Minibinder Mutations Against TrbB

The target is TrbB, the type-F conjugative transfer system pilin assembly thiol-disulfide isomerase from Enterobacterales; the sequence shown may be one domain of it.
Target sequence: MKCFLLALLLIGGVHASTWDDIAALDALKMQAAREKAKPVVARWFRLSNGRQVNLNHWKLVLFMQSACVYCQHFDPMLRQFSAESGLSVFPYSLDGQGDAAYPHALPVPPAVMAEFFQQGMPIATPTTFLVNVNTMETFPLMQGAVDRPGLVARLDDVFQMALNKGMK
Starting minibinder sequence: DILKPLIENLKLSFMGVLSLVKMKVEGNRVYIEMPVEPGVTEEDVRRFYSLLLANVEGEYAFTVKLRGDRAFIIITRLD

Here is the predicted structure of the unmutated complex.
Amino acid sequence: MKCFLLALLLIGGVHASTWDDIAALDALKMQAAREKAKPVVARWFRLSNGRQVNLNHWKLVLFMQSACVYCQHFDPMLRQFSAESGLSVFPYSLDGQGDAAYPHALPVPPAVMAEFFQQGMPIATPTTFLVNVNTMETFPLMQGAVDRPGLVARLDDVFQMALNKGMK
Amino acid sequence: DILKPLIENLKLSFMGVLSLVKMKVEGNRVYIEMPVEPGVTEEDVRRFYSLLLANVEGEYAFTVKLRGDRAFIIITRLD
């Protein structure tokens, strides 16, 4: 038996047979799919100090809610900025509903809230963080809505701090 | 790697509890085993992954199965 789940074959009981069941079902549904390699195109963001950040190493985590008036103004600008700059946005919803800009915002798990909103930080929307996807280290970006120049200025400040801390 | 955007979003969605999640990457697939709270249904887990995948670049299919207090998920990138 060729095993897709090496770590689970020697575990007795229900869990081992469960993986066999789901793997068999998945194999029946899958066609011979060719794995396609896509080249990763670097997206550089130039800082005011002359340094650059590879945006492929970063995500902007957005905490929003559908009933948030400030989000209704901020979220469309952020979406457009993301599309133009290449900075990926991961949207969480505190009320479990998306908005027009982020209709698929993910309901935020309690553990995620605890991880981001530390040290007495108020829970508010919109709130944004930068996350380095290689280290998973979080950097508070802002609380509240801003315009595009304000967002760019804040990104400049936070990226400079992150680079000084040794992030890449 | 074509699965990097997916892995990044999975890690974000499991922040704070990543140690409780078993993930294995094999080819164009990710295999996930995770705990679920009492009362969580297969439909709840399917909705969670449907929303997660809607925020990831690429086309994906996924399969969910619940057994006891654990969920088993296979995610396959199609493009």
């Amino acid at each position: 038996m060729k095993c897709f789940l090496l770590a689970l074959l020697l575990i007795g009981g229900v869990h081992a047979s469960t993986w066999d069941d789901i793997a068999a079902l998945d194999a029946l549904k899958m066609q011979a799919a060719r794995e396609k390699a896509k080249p990763v195109v670097a997206r550089w963001f130039r800082l005011s100090n002359g340094r650059q950040v590879n945006l492929n190493h970063w995500k902007l985590v957005l905490f929003m809610q559908s009933a948030c008036v400030y989000c209704q103004h901020f979220d469309p600008m952020l979406r457009q900025f993301s599309a133009e700059s290449g900075l990926s946005v991961f949207p969480y919803s505190l009320d479990g509903q998306g908005d027009a800009a982020y209709p698929h915002a993910l309901p935020v798990p309690p553990a995620v809230m605890a991880e981001f909103f530390q040290q007495g930080m108020p829970i508010a929307t919109p709130t944004t963080f930068l996350v380095n996807v290689n280290t998973m280290e979080t950097f508070p970006l802002m609380q509240g809505a801003v315009d595009r120049p304000g967002l760019v200025a804040r990104l400049d400040d936070v990226f400079q701090m992150a680079l000084n801390k040794g992030m890449k | 790697d074509i699965l990097k955007p997916l892995i990044e979003n999975l890690k974000l969605s499991f922040m704070g509890v990543l140690s409780l999640v078993k993930m294995k990457v094999e080819g164009n697939r990710v295999y996930i085993e995770m705990p679920v709270e009492p009362g969580v249904t297969e439909e709840d887990v399917r909705r969670f992954y449907s929303l997660l995948l809607a925020n990831v670049e690429g086309e994906y299919a996924f399969t969910v199965k619940l057994r006891g207090d654990r969920a088993f998920i296979i995610i396959t990138r199609l493009d």
Every structure and every change in binding described here is computed; none has been measured.

1. Q: The first mutant carries two mutations, proline in place of Ile2, in the loop at the binder's start, and tyrosine in place of Arg47, on its second helix. Does the pair help or hurt?
A: It is expected to be a far weaker binder, so the starting design remains the best design so far. Before the change, the binder's Ile2 rests against Glu35 and Lys36 of the target, while Arg47 has no lasting contact. With both mutations, the model no longer settles on a reliable way for the two proteins to sit together. Proline stiffens a chain and tyrosine swaps a positive charge for an aromatic ring, but the two changes arrive together, so neither can be blamed alone.

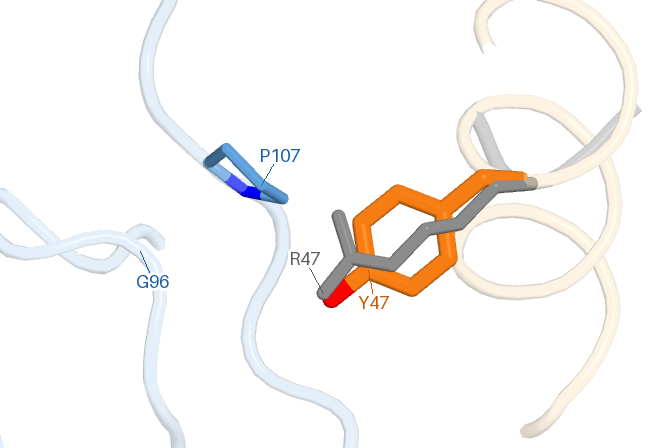
Close-up of tyrosine (orange) in place of Arg47 (gray), laid onto the earlier design's pose, with the target's Gly96 and Pro107 in blue. The close-ups each come from a single predicted structure, whose polar contacts are dashed; the description keeps to bonds found in a majority of the models.

2. Q: Ser13 sits on the binder's first helix. What happens with phenylalanine in place of Ser13?
A: This mutant is predicted to be a weaker binder, and the best design so far stays as it is. The small serine only grazes the target's Tyr92, Leu106, Pro109 and Val112. Once phenylalanine is there, no dependable arrangement of the complex emerges. A likely reason is size: a large ring probably does not fit where a small side chain just skims the surface.

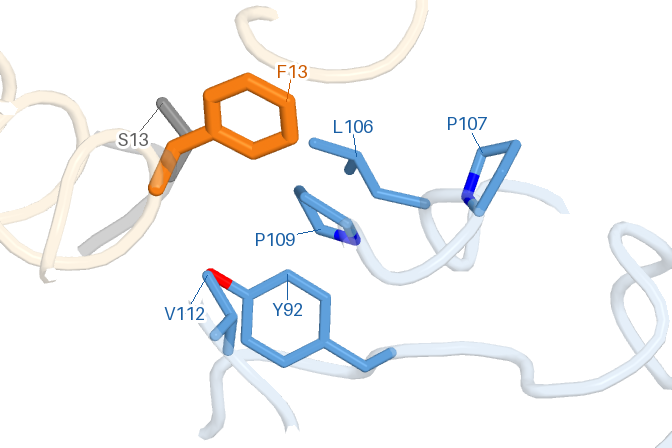
Close-up of phenylalanine in place of Ser13, with the target's Tyr92, Leu106, Pro107, Pro109 and Val112.

3. Q: One helix position before that serine is Leu12. Methionine is also greasy and similar in size, so can methionine in place of Leu12 do the same job?
A: The computed answer is no: the mutant is expected to be a far weaker binder, and it is set aside. In the best design so far, Leu12 lies against the target's Lys59, Val61, Phe90, Val131 and Met136, and its backbone hydrogen-bonds to Tyr92. With methionine, the predicted complex loses its definition. Methionine is longer, unbranched and more flexible, which may suit such a crowded contact less well than leucine's compact, branched shape.

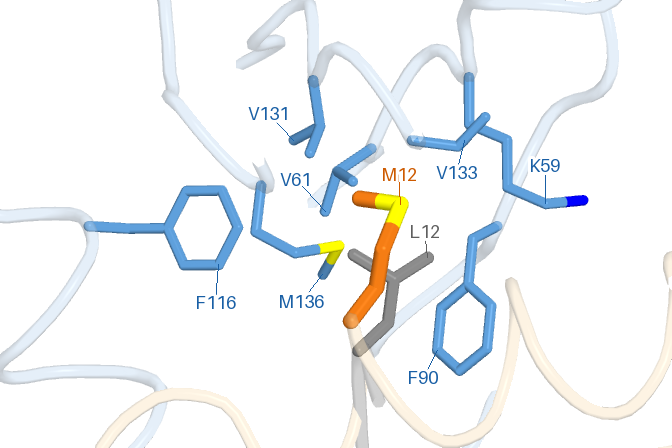
Close-up of methionine in place of Leu12, laid onto the earlier design's pose, with the target's Lys59, Val61, Phe90, Phe116, Val131, Val133 and Met136.

4. Q: On the second helix, Asn55 carries a polar amide. How does serine in place of Asn55 fare, being polar too but shorter?
A: Far worse: this mutant is predicted to be a much weaker binder and is not kept. The side chain of Asn55 hydrogen-bonds to the backbone of the target's His104 and also lies against Pro91. With serine, the model cannot place the binder with any confidence. The shorter side chain probably cannot reach both partners.

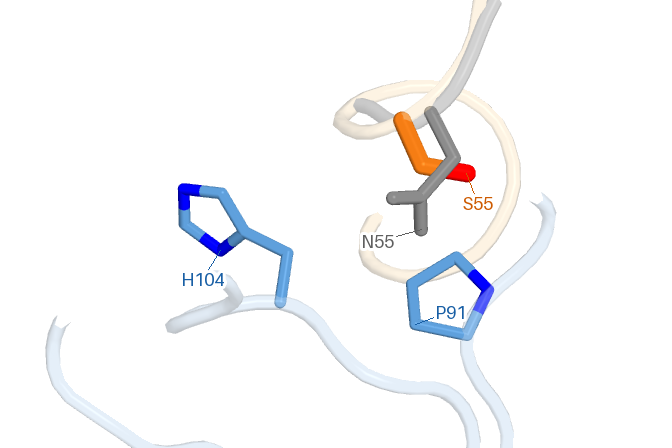
Close-up of serine in place of Asn55, with the target's Pro91 and His104.

5. Q: Now two mutations come together: aspartate in place of Asn9, on the first helix, and lysine in place of Arg46, on the second. What does the pair do?
A: It is expected to be a stronger binder, and it becomes the best design so far. Asn9 hydrogen-bonds to the target's Lys59 and touches Phe90; Asp9 keeps the touch on Phe90 and forms a salt bridge with Lys59. Residue 46 has no lasting contact with the target, either as arginine or as lysine. Opposite charges attract, so the new salt bridge is a plausible source of the gain, though the mutations are not tested apart. Nearby, Leu52 of the binder picks up Phe90 and Leu106, while Glu8 lets go of Lys59.

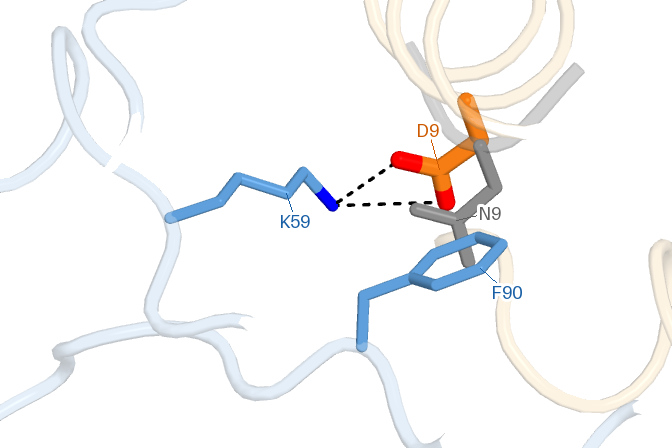
Close-up of aspartate in place of Asn9, with the target's Lys59 and Phe90.

6. Q: Glu33 lies on the binder's second strand. What comes of aspartate in place of Glu33, which keeps the negative charge but shortens the side chain?
A: The mutant is predicted to be a far stronger binder, and it takes over as the best design so far. The direct contact hardly explains this, because both glutamate and aspartate only brush the target's Trp19. Elsewhere, the binder's Phe48 gains Pro109 and Leu51 gains Leu106, while Leu52 loses Phe90. The shorter acid may let the binder settle slightly differently, but that is a guess.

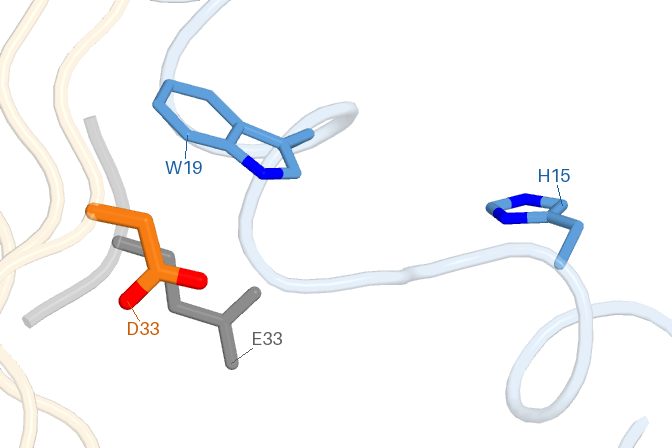
Close-up of aspartate in place of Glu33, with the target's His15 and Trp19.

7. Q: Proline in place of Ile2 returns, this time with threonine in place of Ile74, on the fourth strand. Is the result any different?
A: This mutant is expected to bind about as well as the best design so far, which is kept. Ile2 had been resting on the target's Glu35, and Ile74 on Trp19, Ile22 and Asp26; neither replacement holds a lasting contact, and the whole pose shifts. Losing greasy contacts would normally cost something, so the shifted pose may make up for it. Proline at position 2 is evidently not ruinous in every setting, which leaves the first mutant's failure harder to assign.

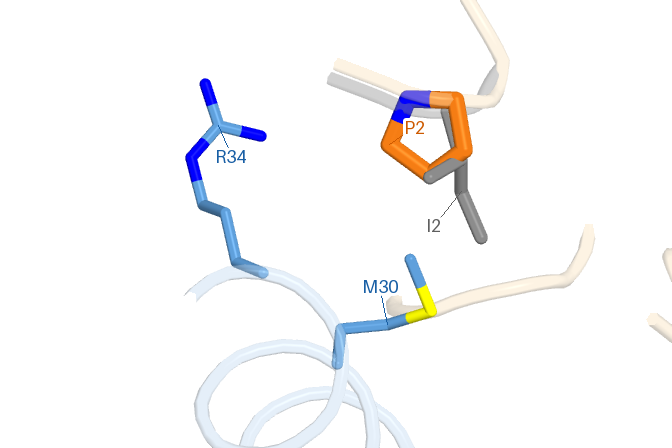
Close-up of proline in place of Ile2, with the old binder laid onto the new pose, and the target's Met30 and Arg34.

8. Q: Val17 sits in the loop after the first helix. Can tyrosine in place of Val17 use its larger surface?
A: Hardly any change is predicted: the mutant is expected to be about as strong a binder, and the best design so far stands. Valine just brushes the target's Ala111, whereas tyrosine lies firmly against it. In the same model, the binder's Leu78 gains Met30 but Leu12 loses Val61. The added contact may simply be offset by the lost one.

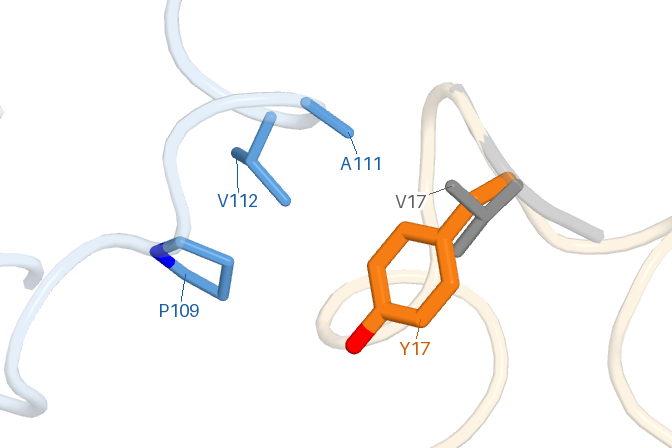
Close-up of tyrosine in place of Val17, with the target's Pro109, Ala111 and Val112.

9. Q: Arg29, on the second strand, carries a positive charge. What does glutamine in place of Arg29 do, being polar but uncharged?
A: Binding is predicted to stay about the same, and the mutation is not carried forward. Arg29 forms a salt bridge with the target's Asp26; Gln29 replaces it with a hydrogen bond to the same residue. An amide can still pair with an acid, which may be why removing the charge costs so little.

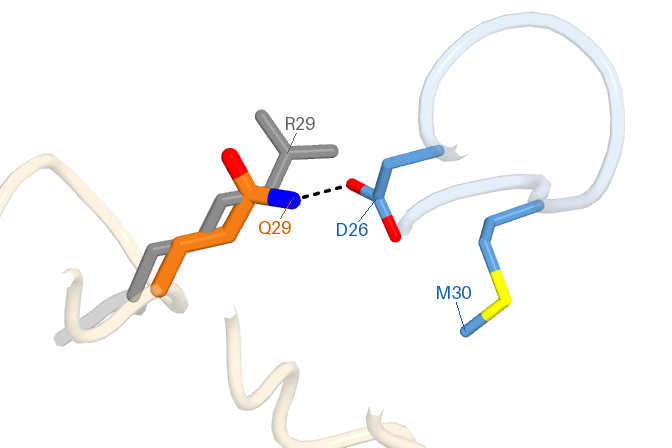
Close-up of glutamine in place of Arg29, with the target's Asp26 and Met30.

10. Q: Methionine in place of Phe14, on the first helix, is joined by glutamate in place of Asp44, on the second. Can mutations matter at positions that do not touch the target?
A: Apparently they can: the mutant is expected to be a stronger binder and becomes the best design so far. None of the four side chains, old or new, has a lasting contact with the target, and the one contact that changes is a loss, Leu12 from Val61. The contacts therefore do not explain the gain. An effect on the binder's own folding is possible, and the two mutations cannot be separated.

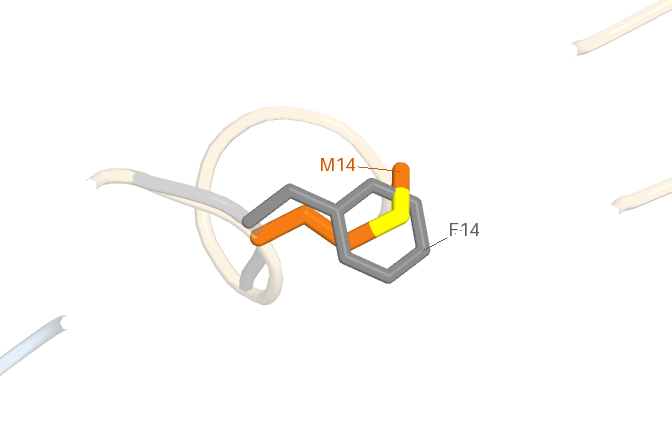
Close-up of methionine in place of Phe14, with no target residue close enough to be drawn.

11. Q: Next come arginine in place of Ile32, on the second strand, and leucine in place of Arg47, on the second helix. How does this pair do?
A: A far weaker binder is predicted, so the best design so far is unchanged. Residue 32 only grazes the target's Trp19, before and after. At position 47, the arginine side chain had been hydrogen-bonding to the backbone of Gly96, and leucine, which has no polar group to offer, makes no lasting contact. That lost bond may contribute, but Arg32 could be equally to blame.

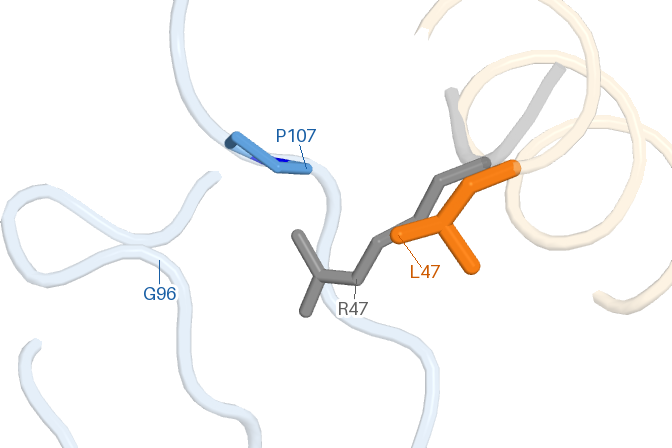
Close-up of leucine in place of Arg47, with the target's Gly96 and Pro107.

12. Q: Arg29 is changed again, now to methionine, together with aspartate in place of Glu37, in a loop. Does a greasy side chain at position 29 serve as well as a polar one?
A: This mutant is expected to be a far weaker binder, and it is dropped. Met29 loses the salt bridge with the target's Asp26 and puts nothing in its place. Asp37, by contrast, gains Pro91, Tyr102 and His104, with side-chain hydrogen bonds to the backbone of His104 and Ala105, in a pose that is different overall. Methionine cannot pair with an acid as glutamine can, which may matter here, but the second mutation and the new pose cloud the comparison.

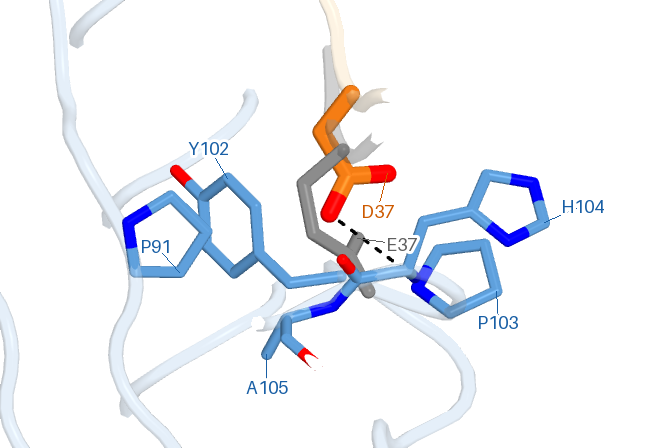
Close-up of aspartate in place of Glu37, with the old binder laid onto the new pose, and the target's Pro91, Tyr102, Pro103, His104 and Ala105.

13. Q: Threonine in place of Lys11, on the first helix, comes with tryptophan in place of Ile73, on the fourth strand. What is the outcome?
A: The pair is predicted to make a weaker binder, and the best design so far holds. Thr11 still lies against the target's Met136, as Lys11 does. Trp73 loses the light touch that Ile73 has on Trp19, and neighbouring Ile74 comes away from Trp19 too. The bulky tryptophan may disturb this strand, though the threonine is not cleared.

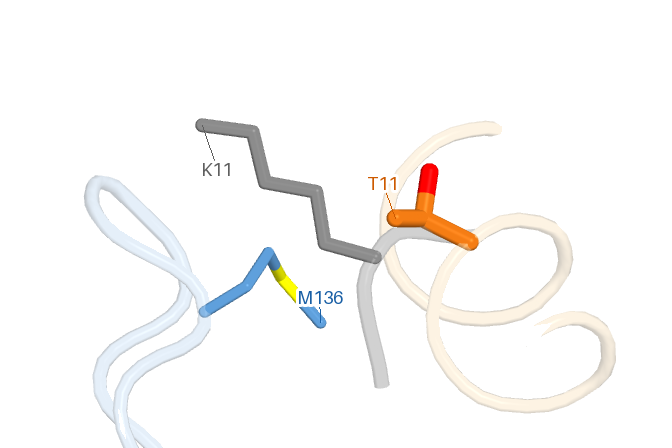
Close-up of threonine in place of Lys11, with the target's Met136.

14. Q: Position 13 comes up once more. If phenylalanine is large there, what about glycine in place of Ser13, which has no side chain beyond a hydrogen?
A: Little or nothing changes: it is expected to be about as strong a binder, and serine stays. Both residues skim the target's Phe90, Tyr92, Pro109 and Val112. The serine side chain probably contributes little of its own.

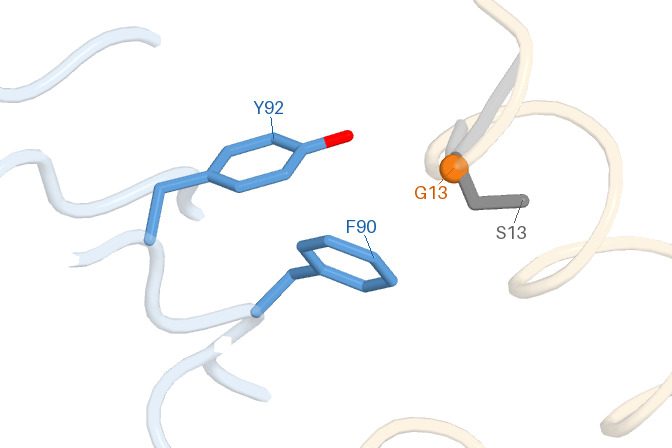
Close-up of glycine in place of Ser13, with the target's Phe90 and Tyr92.

15. Q: Finally, phenylalanine in place of Ile74, on the fourth strand. Does an aromatic ring improve on isoleucine?
A: The mutant is predicted to bind about equally well, and it is not adopted. Ile74 touches the target's Trp19 and Ile22; Phe74 lies against Leu5 instead, in a shifted pose. The binder's Arg67 gives up its salt bridge with Asp21 and its contact with Thr18, and Phe72 leaves Trp19. New greasy contact may be balancing what is lost.

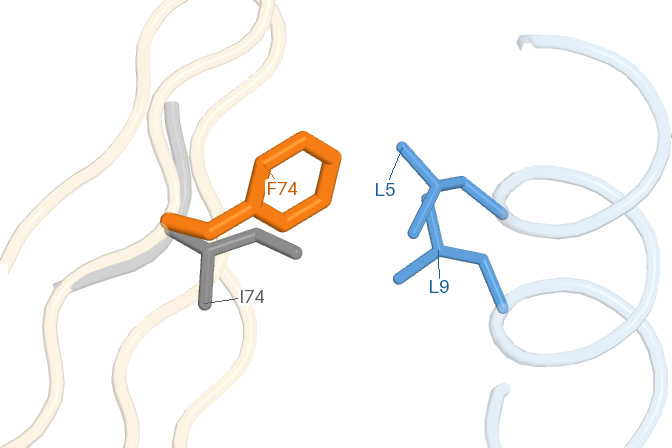
Close-up of phenylalanine in place of Ile74, with the old binder laid onto the new pose, and the target's Leu5 and Leu9.

The overall best is therefore the mutant from the tenth question, which carries Asp9, Met14, Asp33, Glu44 and Lys46. It is expected to be a far stronger binder than the starting design.
Final minibinder sequence: DILKPLIEDLKLSMMGVLSLVKMKVEGNRVYIDMPVEPGVTEEEVKRFYSLLLANVEGEYAFTVKLRGDRAFIIITRLD

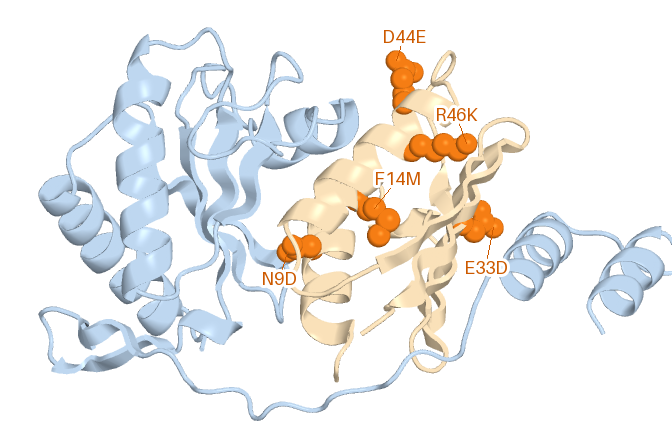
The whole final complex, with the target in pale blue, the binder in pale orange and the side chains that differ from the start as orange spheres.

What does this target want from a binder? The predictions favor a first helix with leucine at position 12, set among the target's Lys59, Phe90, Val131 and Met136, and an acid at position 9 to face Lys59. They favor something small at position 13, where serine and glycine do equally well and phenylalanine does not. On the second helix, they favor asparagine at position 55, reaching the backbone of His104, and probably arginine at position 47, since both mutants lacking it fare badly, though each carries a second mutation. Greasy Phe48 and Leu51 cover the region around Leu106 in the final model, but are never varied.

On the strands, position 29 calls for a side chain that can pair with the target's Asp26: arginine and glutamine both serve, while methionine fails in company with another mutation. Aspartate is preferred to glutamate at position 33, for reasons the contacts leave open. Position 74 is forgiving, as threonine, tested alongside Pro2, and phenylalanine both come out level with isoleucine. The things to avoid are bulk at position 13, a shortened side chain at position 55 and, more tentatively, the loss of polar groups that face the target's acids or exposed backbone.